# A minibinder against an AraC family transcriptional regulator

The target is an AraC family transcriptional regulator from Bacillales.

Target sequence: MEQNILNPVSVNDLAYLSGRSLSSFKRDFQTIYNTSPSLWIRQKRLEKAKELLTYSAMSVTDVCFTTGFENVAHFSRVFKEHFGYTPSSYKQQLS

Starting binder: QNSSREMREARARVAKIAKLLEALLEGAIKAENPEERRELQQAINAMLGGDGEEEEEEKKKKKKR

Folding the sequences together gives this model.
């Protein structure tokens, strides 16, 4: 059960969304959640990044790429905006 | 302009997709192979499309004249 987590995303579901009404989905998401899907995923990525820094020995660089960011400087900036401190500062505090 | 019924249907679709995206992200982070992790994360980004605008700005910074 844990291997495929909750009912893994069906290729048909994603193709249906992406091929048909991505703009409409993004508009509906904004209306309902008051945020964009991209920003929502970023927040989830940041939360997972902090968890990895807390409970693993991964470097800031490794955490950045593992959670889906492609640029460490960008990751550090948005991490600080979200939590109030940089990933490096947070990791140093843990040691 | 959306009707109330369309809003309810949109909410159900949005909630389902949000759960699917969250499950995809967690699975990608837990993938044992770093290359698989990168591929799954890129798939998530491609499906969202919107995150590409912030990352696409680096590509658009290539000189255009």
């Amino acid at each position: 059960m844990e291997q495929n987590i909750l009912n893994p995303v069906s290729v048909n579901d994603l193709a249906y969304l992406s091929g048909r009404s991505l703009s409409s989905f993004k508009r509906d998401f904004q209306t309902i959640y008051n945020t964009s899907p991209s920003l929502w995923i970023r927040q989830k990525r940041l939360e997972k990044a902090k968890e990895l820094l807390t409970y693993s020995a991964m470097s800031v660089t490794d955490v950045c790429f593992t959670t889906g960011f492609e640029n460490v400087a960008h990751f550090s900036r948005v991490f600080k905006e979200h939590f109030g401190y940089t990933p490096s500062s947070y990791k140093q505090q843990l040691s | 302009q959306n009707s109330s019924r369309e809003m309810r249907e949109a909410r159900a679709r949005v909630a389902k997709i949000a759960k699917l995206l969250e499950a995809l992200l967690e699975g990608a982070i837990k993938a044992e192979n770093p290359e698989e992790r990168r591929e799954l994360q890129q798939a998530i980004n491609a499906m969202l499309g919107g995150d590409g605008e912030e990352e696409e700005e680096e590509k658009k910074k290539k000189k255009k004249r």

All structures and binding effects here come from computation, not measurement.

## Helix 1 and the target's aromatic patch

The first mutant swaps I to V at position 29 of the binder, and computed binding goes up. In helix 1, I29 rests against the target's K48 and T67, while the shorter V29 keeps K48 and meets L52 instead. The pose shifts, bringing binder L21 onto target W40 and binder I44 onto target I41. Trimming a methyl group may let both helices settle more snugly. This mutant becomes the running best.

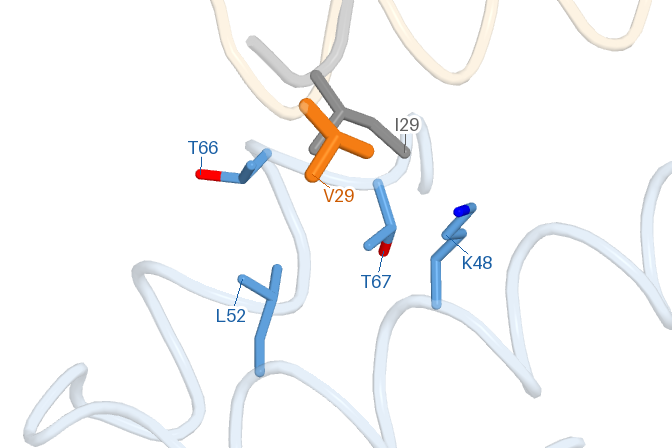
I to V at position 29, with the old side chain gray, the new one orange, and target K48, L52, T66 and T67 blue. Here and below, any dashes link polar atoms that lie close in one sampled model; the text counts only contacts that most of the models share.

Swapping A to M at position 18 gives a mutant that scores above the running best. A18 reaches only the target's W40, whereas M18 extends from helix 1 to F29 and Y33 as well. Methionine's flexible, sulfur-containing chain probably fills space among these rings. Binder L21 also gains target F25, although binder V14 leaves target Y33 and binder M47 leaves target L14. The swap is carried forward.

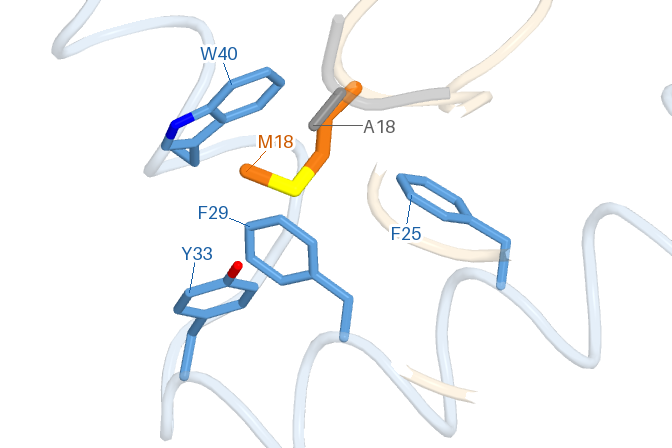
A to M at position 18, beside target F25, F29, Y33 and W40.

With M to L at position 18, computed binding goes down sharply. Leucine still touches the target's F29 and W40 but loses Y33, and a new contact between binder L40 and target L6 does not compensate. Both side chains are hydrophobic, so leucine's shorter, forked shape is the likely problem. M18 stays.

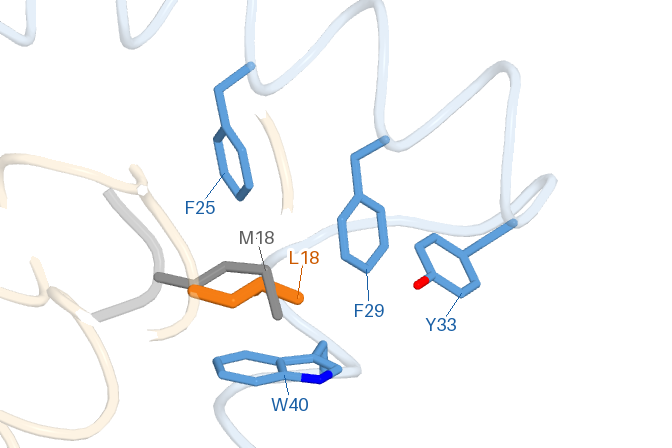
M to L at position 18, with target F25, F29, Y33 and W40.

## Helix 3, the loop and the interface edges

E to R at position 53 leaves computed binding about level. Neither side chain holds a lasting contact with the target from this spot in helix 3, which may be why reversing the charge matters so little. The swap is not kept.

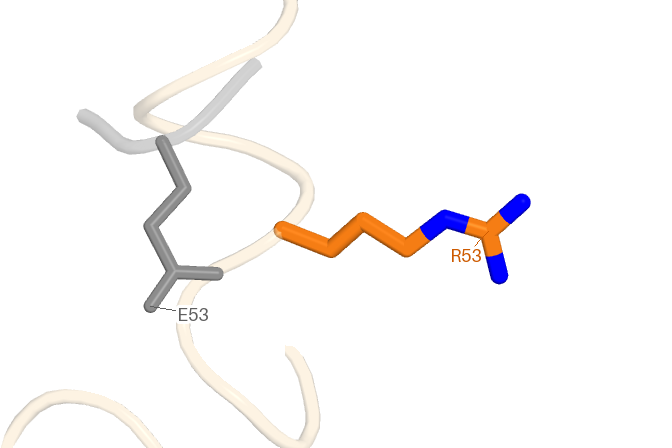
E to R at position 53, with the old binder laid onto the new pose and no target residue near enough to draw.

The next mutant pairs R to E at position 37 with D to E at position 51, and it scores far below the running best. Beforehand, R37 in helix 2 lies against target T66, and D51 in the loop grazes target S38. The mutant cannot be placed reliably on the target, so its contacts are unknown. The charge reversal is chemically more drastic than the lengthened acid, but their effects cannot be separated. Both are dropped.

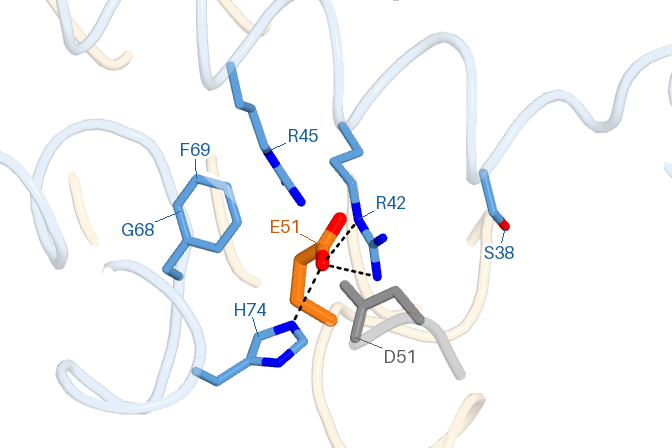
D to E at position 51, with target S38, R42, R45, G68, F69 and H74.

Computed binding holds steady after A to S at position 10. In helix 1, alanine sits against the target's D28, and serine hydrogen bonds to that same residue. The new bond may only repay the cost of taking these polar groups away from water. The running best keeps A10.

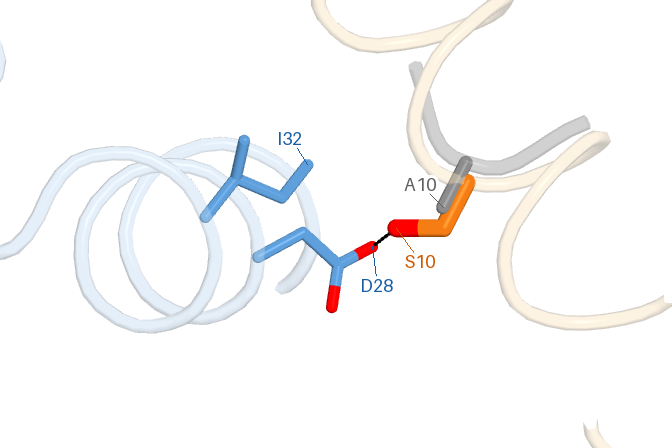
A to S at position 10, near target D28 and I32.

Together, G to P at position 50 and E to Q at position 55 score about the same as the running best. Loop residue 50 trades a faint touch on target S38 for one on E70, and Q55 in helix 3 brushes target H74 where E55 has no stable partner. Binder D51 gains a salt bridge to target R42 and packing against F69. The backbone of binder L48 switches its hydrogen bond from target K26 to S38, and binder I44 loses target I41. These changes may cancel, and neither swap is kept.

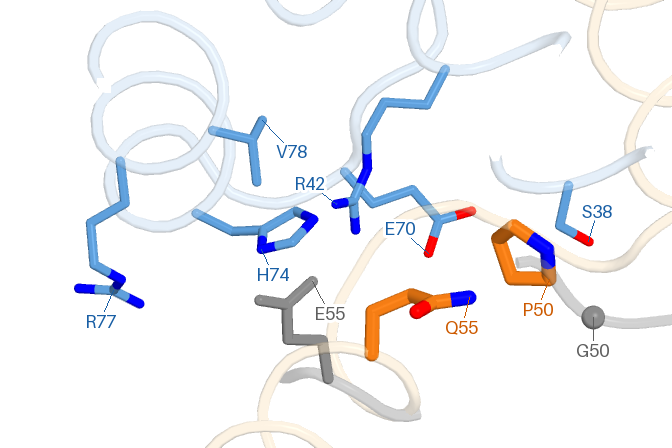
G to P at position 50 and E to Q at position 55, with target S38, R42, E70, H74, R77 and V78.

E to A at position 56 makes no appreciable difference to computed binding. This helix 3 position has no consistent target partner before or after, so there seems to be little to lose by removing the acid. E56 remains.

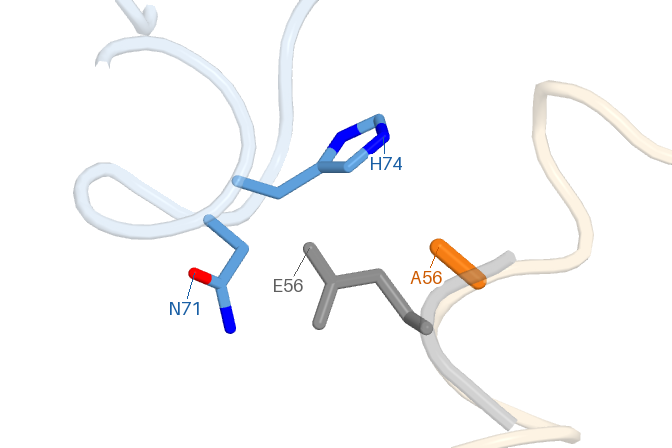
E to A at position 56, near target N71 and H74.

## Position 18 among the aromatic rings

A mutant with M to I at position 18 scores far below the running best. Like methionine, isoleucine touches the target's F29, Y33 and W40. However, binder L21 loses target F25 and binder E22 loses its salt bridge to target K44, while binder M47 regains target L14. Branching next to the backbone may make isoleucine hard to fit without disturbing its helix 1 neighbours. The swap is discarded.

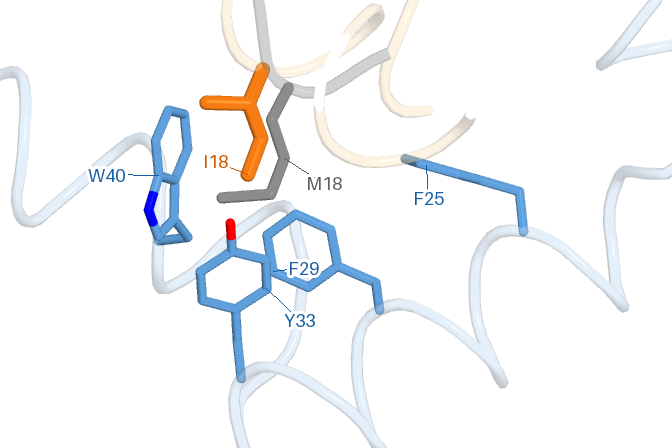
M to I at position 18, among target F25, F29, Y33 and W40.

M to H at position 18 sends computed binding steeply down. Histidine reaches the same target rings, but the pose moves: binder V14 recovers target Y33, and the salt bridge from binder E22 to target K44 breaks. A rigid, more polar ring presumably adapts to this patch less well than a pliable chain does. The running best retains M18.

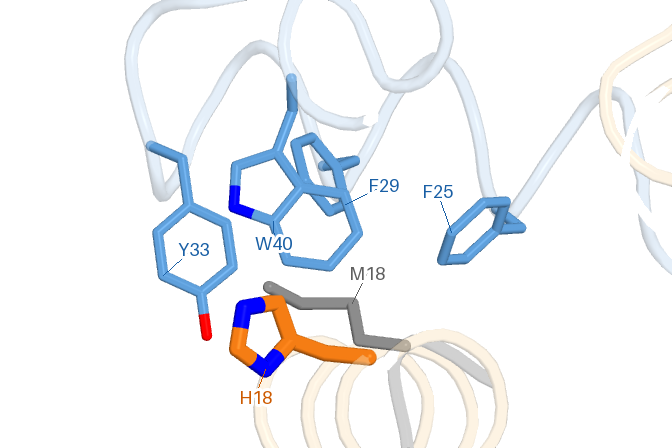
M to H at position 18, facing target F25, F29, Y33 and W40.

## Charged positions around the interface

After K to D at position 59, computed binding is essentially unchanged. Neither residue engages the target steadily, consistent with this part of helix 3 contributing little. The swap is set aside.

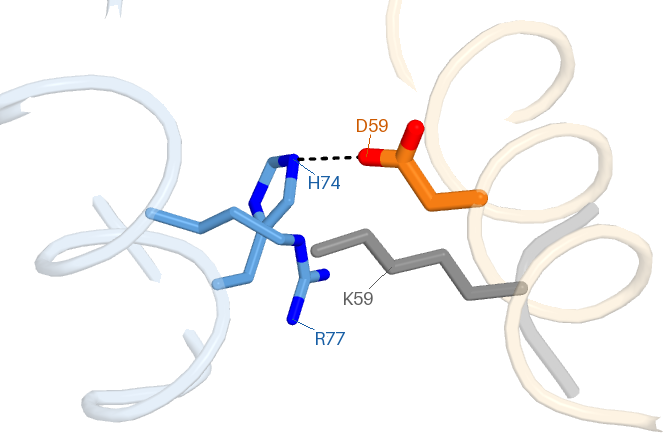
K to D at position 59, with the old binder laid onto the new pose, near target H74 and R77.

Combining R to K at position 11 with E to D at position 56 scores level with the running best. In helix 1, K11 keeps arginine's positive charge and its packing against target I32. In helix 3, D56 skims target H74 and R77, where E56 has no lasting contact, and elsewhere binder A43 meets target L14. Both swaps are conservative, which fits the outcome, and neither is carried forward.

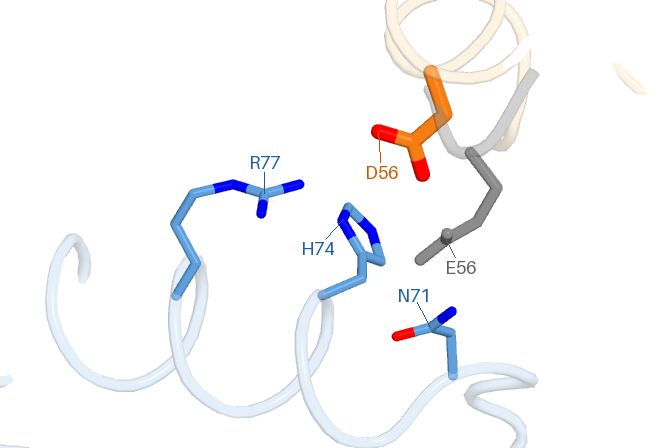
E to D at position 56, with target N71, H74 and R77.

When R to D at position 11 comes with R to L at position 37, computed binding goes far down. In the running best these arginines lie against target I32 and T66 respectively, but the mutant has no dependable pose to compare. Both mutants that replace R37 lose their pose, which suggests that it matters. Each carries a second swap, though, and here a short acid near target I32 and D28 could also be responsible. Both arginines stay.

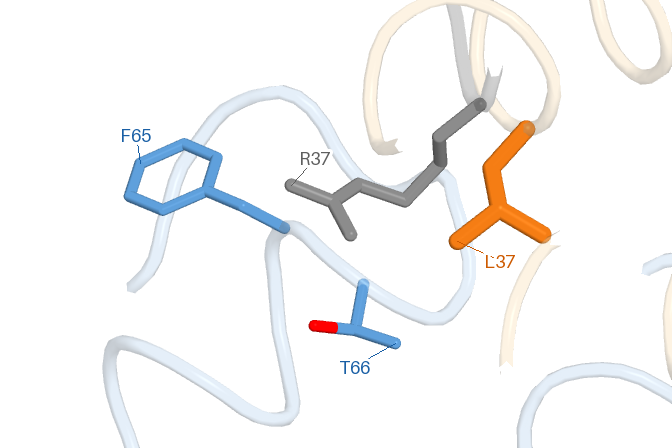
R to L at position 37, with the mutant laid onto the earlier design's pose, beside target F65 and T66.

## Helix 2 and its neighbours

The mutant with K to R at position 16 and L to A at position 48 scores above the running best. In helix 1, K16 leans on target Y16, whereas R16 forms a salt bridge with target D13. In helix 2, L48 touches target P37 and I41, and its backbone hydrogen bonds to K26. Of these, A48 keeps only P37, and it adds a backbone-to-backbone hydrogen bond with target S38.

Binder D51 also gains a salt bridge to target R42, packing against F69 and a hydrogen bond to H74. The smaller alanine may let the loop approach, and the R16 charge pair may help, but neither swap is tested alone. Both join the running best.

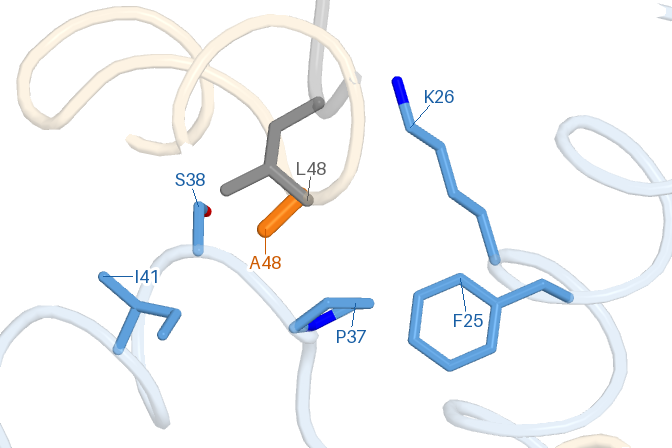
L to A at position 48, with target F25, K26, P37, S38 and I41.

E to D at position 55 has no clear effect on computed binding. The shorter acid in helix 3 gives up a glancing contact with target H74, while binder A48 picks up target I41. Both changes appear marginal, and E55 stays.

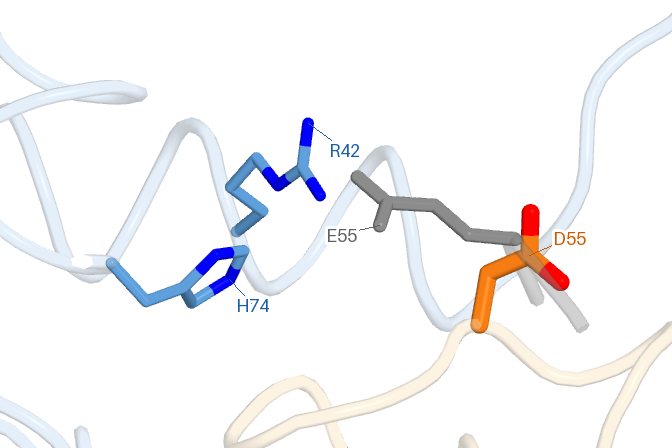
E to D at position 55, near target R42 and H74.

With Q to Y at position 41 and M to I at position 47, both in helix 2, the mutant scores on a par with the running best. Y41 preserves glutamine's hydrogen bonds to the backbone of target T66 and T67 and its contact with G68. It also lies against target R45, T66 and T67, but no longer hydrogen bonds to R45. Where M47 rests on target L22, I47 only grazes L22, F25 and K26. Binder N45 loses its hydrogen bond to target R45, and binder D51 loses target R42 and F69. Broader packing by tyrosine might offset these losses. Neither swap is kept.

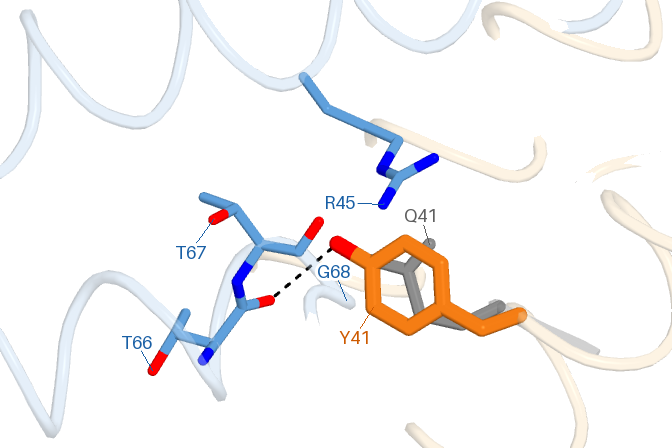
Q to Y at position 41, with target R45, T66, T67 and G68.

## The whole interface

The overall best design scores far above the start and has a confidently predicted interface. It carries K to R at position 16, A to M at position 18, I to V at position 29 and L to A at position 48.

Final binder: QNSSREMREARARVARIMKLLEALLEGAVKAENPEERRELQQAINAMAGGDGEEEEEEKKKKKKR

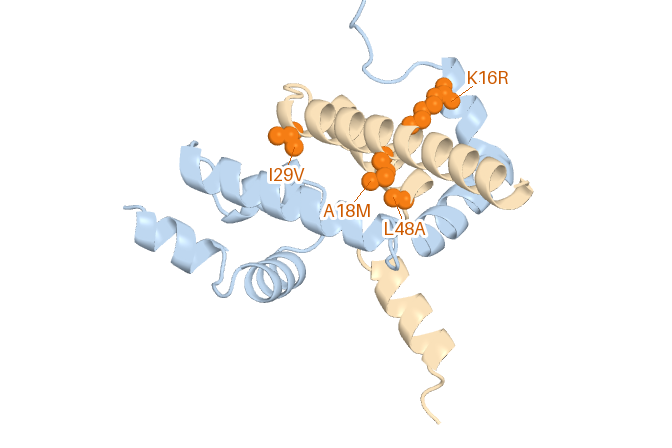
The final complex, with the target pale blue, the binder pale orange, and side chains that differ from the start as orange spheres.

The predictions favor a hydrophobic face on helix 1, with binder V14, I17, M18 and L21 covering the target's F25, F29, Y33 and W40. Position 18 does best with long, flexible, unbranched methionine, and position 29 prefers valine to the larger isoleucine. Modelled salt bridges flank this face, from binder R13, R16, E22 and E26 to target D28, D13, K44 and K48 respectively, although none is tested alone.

In helix 2 and the loop, the favored model uses polar Q41 and N45 to hydrogen bond with target R45, and acidic D51 to pair with target R42. Mutants that gain or lose that last pair can score level, so its worth is uncertain. A small residue at position 48 is favored in combination with R16.

The predictions argue against branched side chains or histidine at position 18 and, less certainly, against replacing R37. The swaps tried in helix 3 offer little. Computed binding responds most clearly to how well a side chain's shape fits the target's aromatic patch.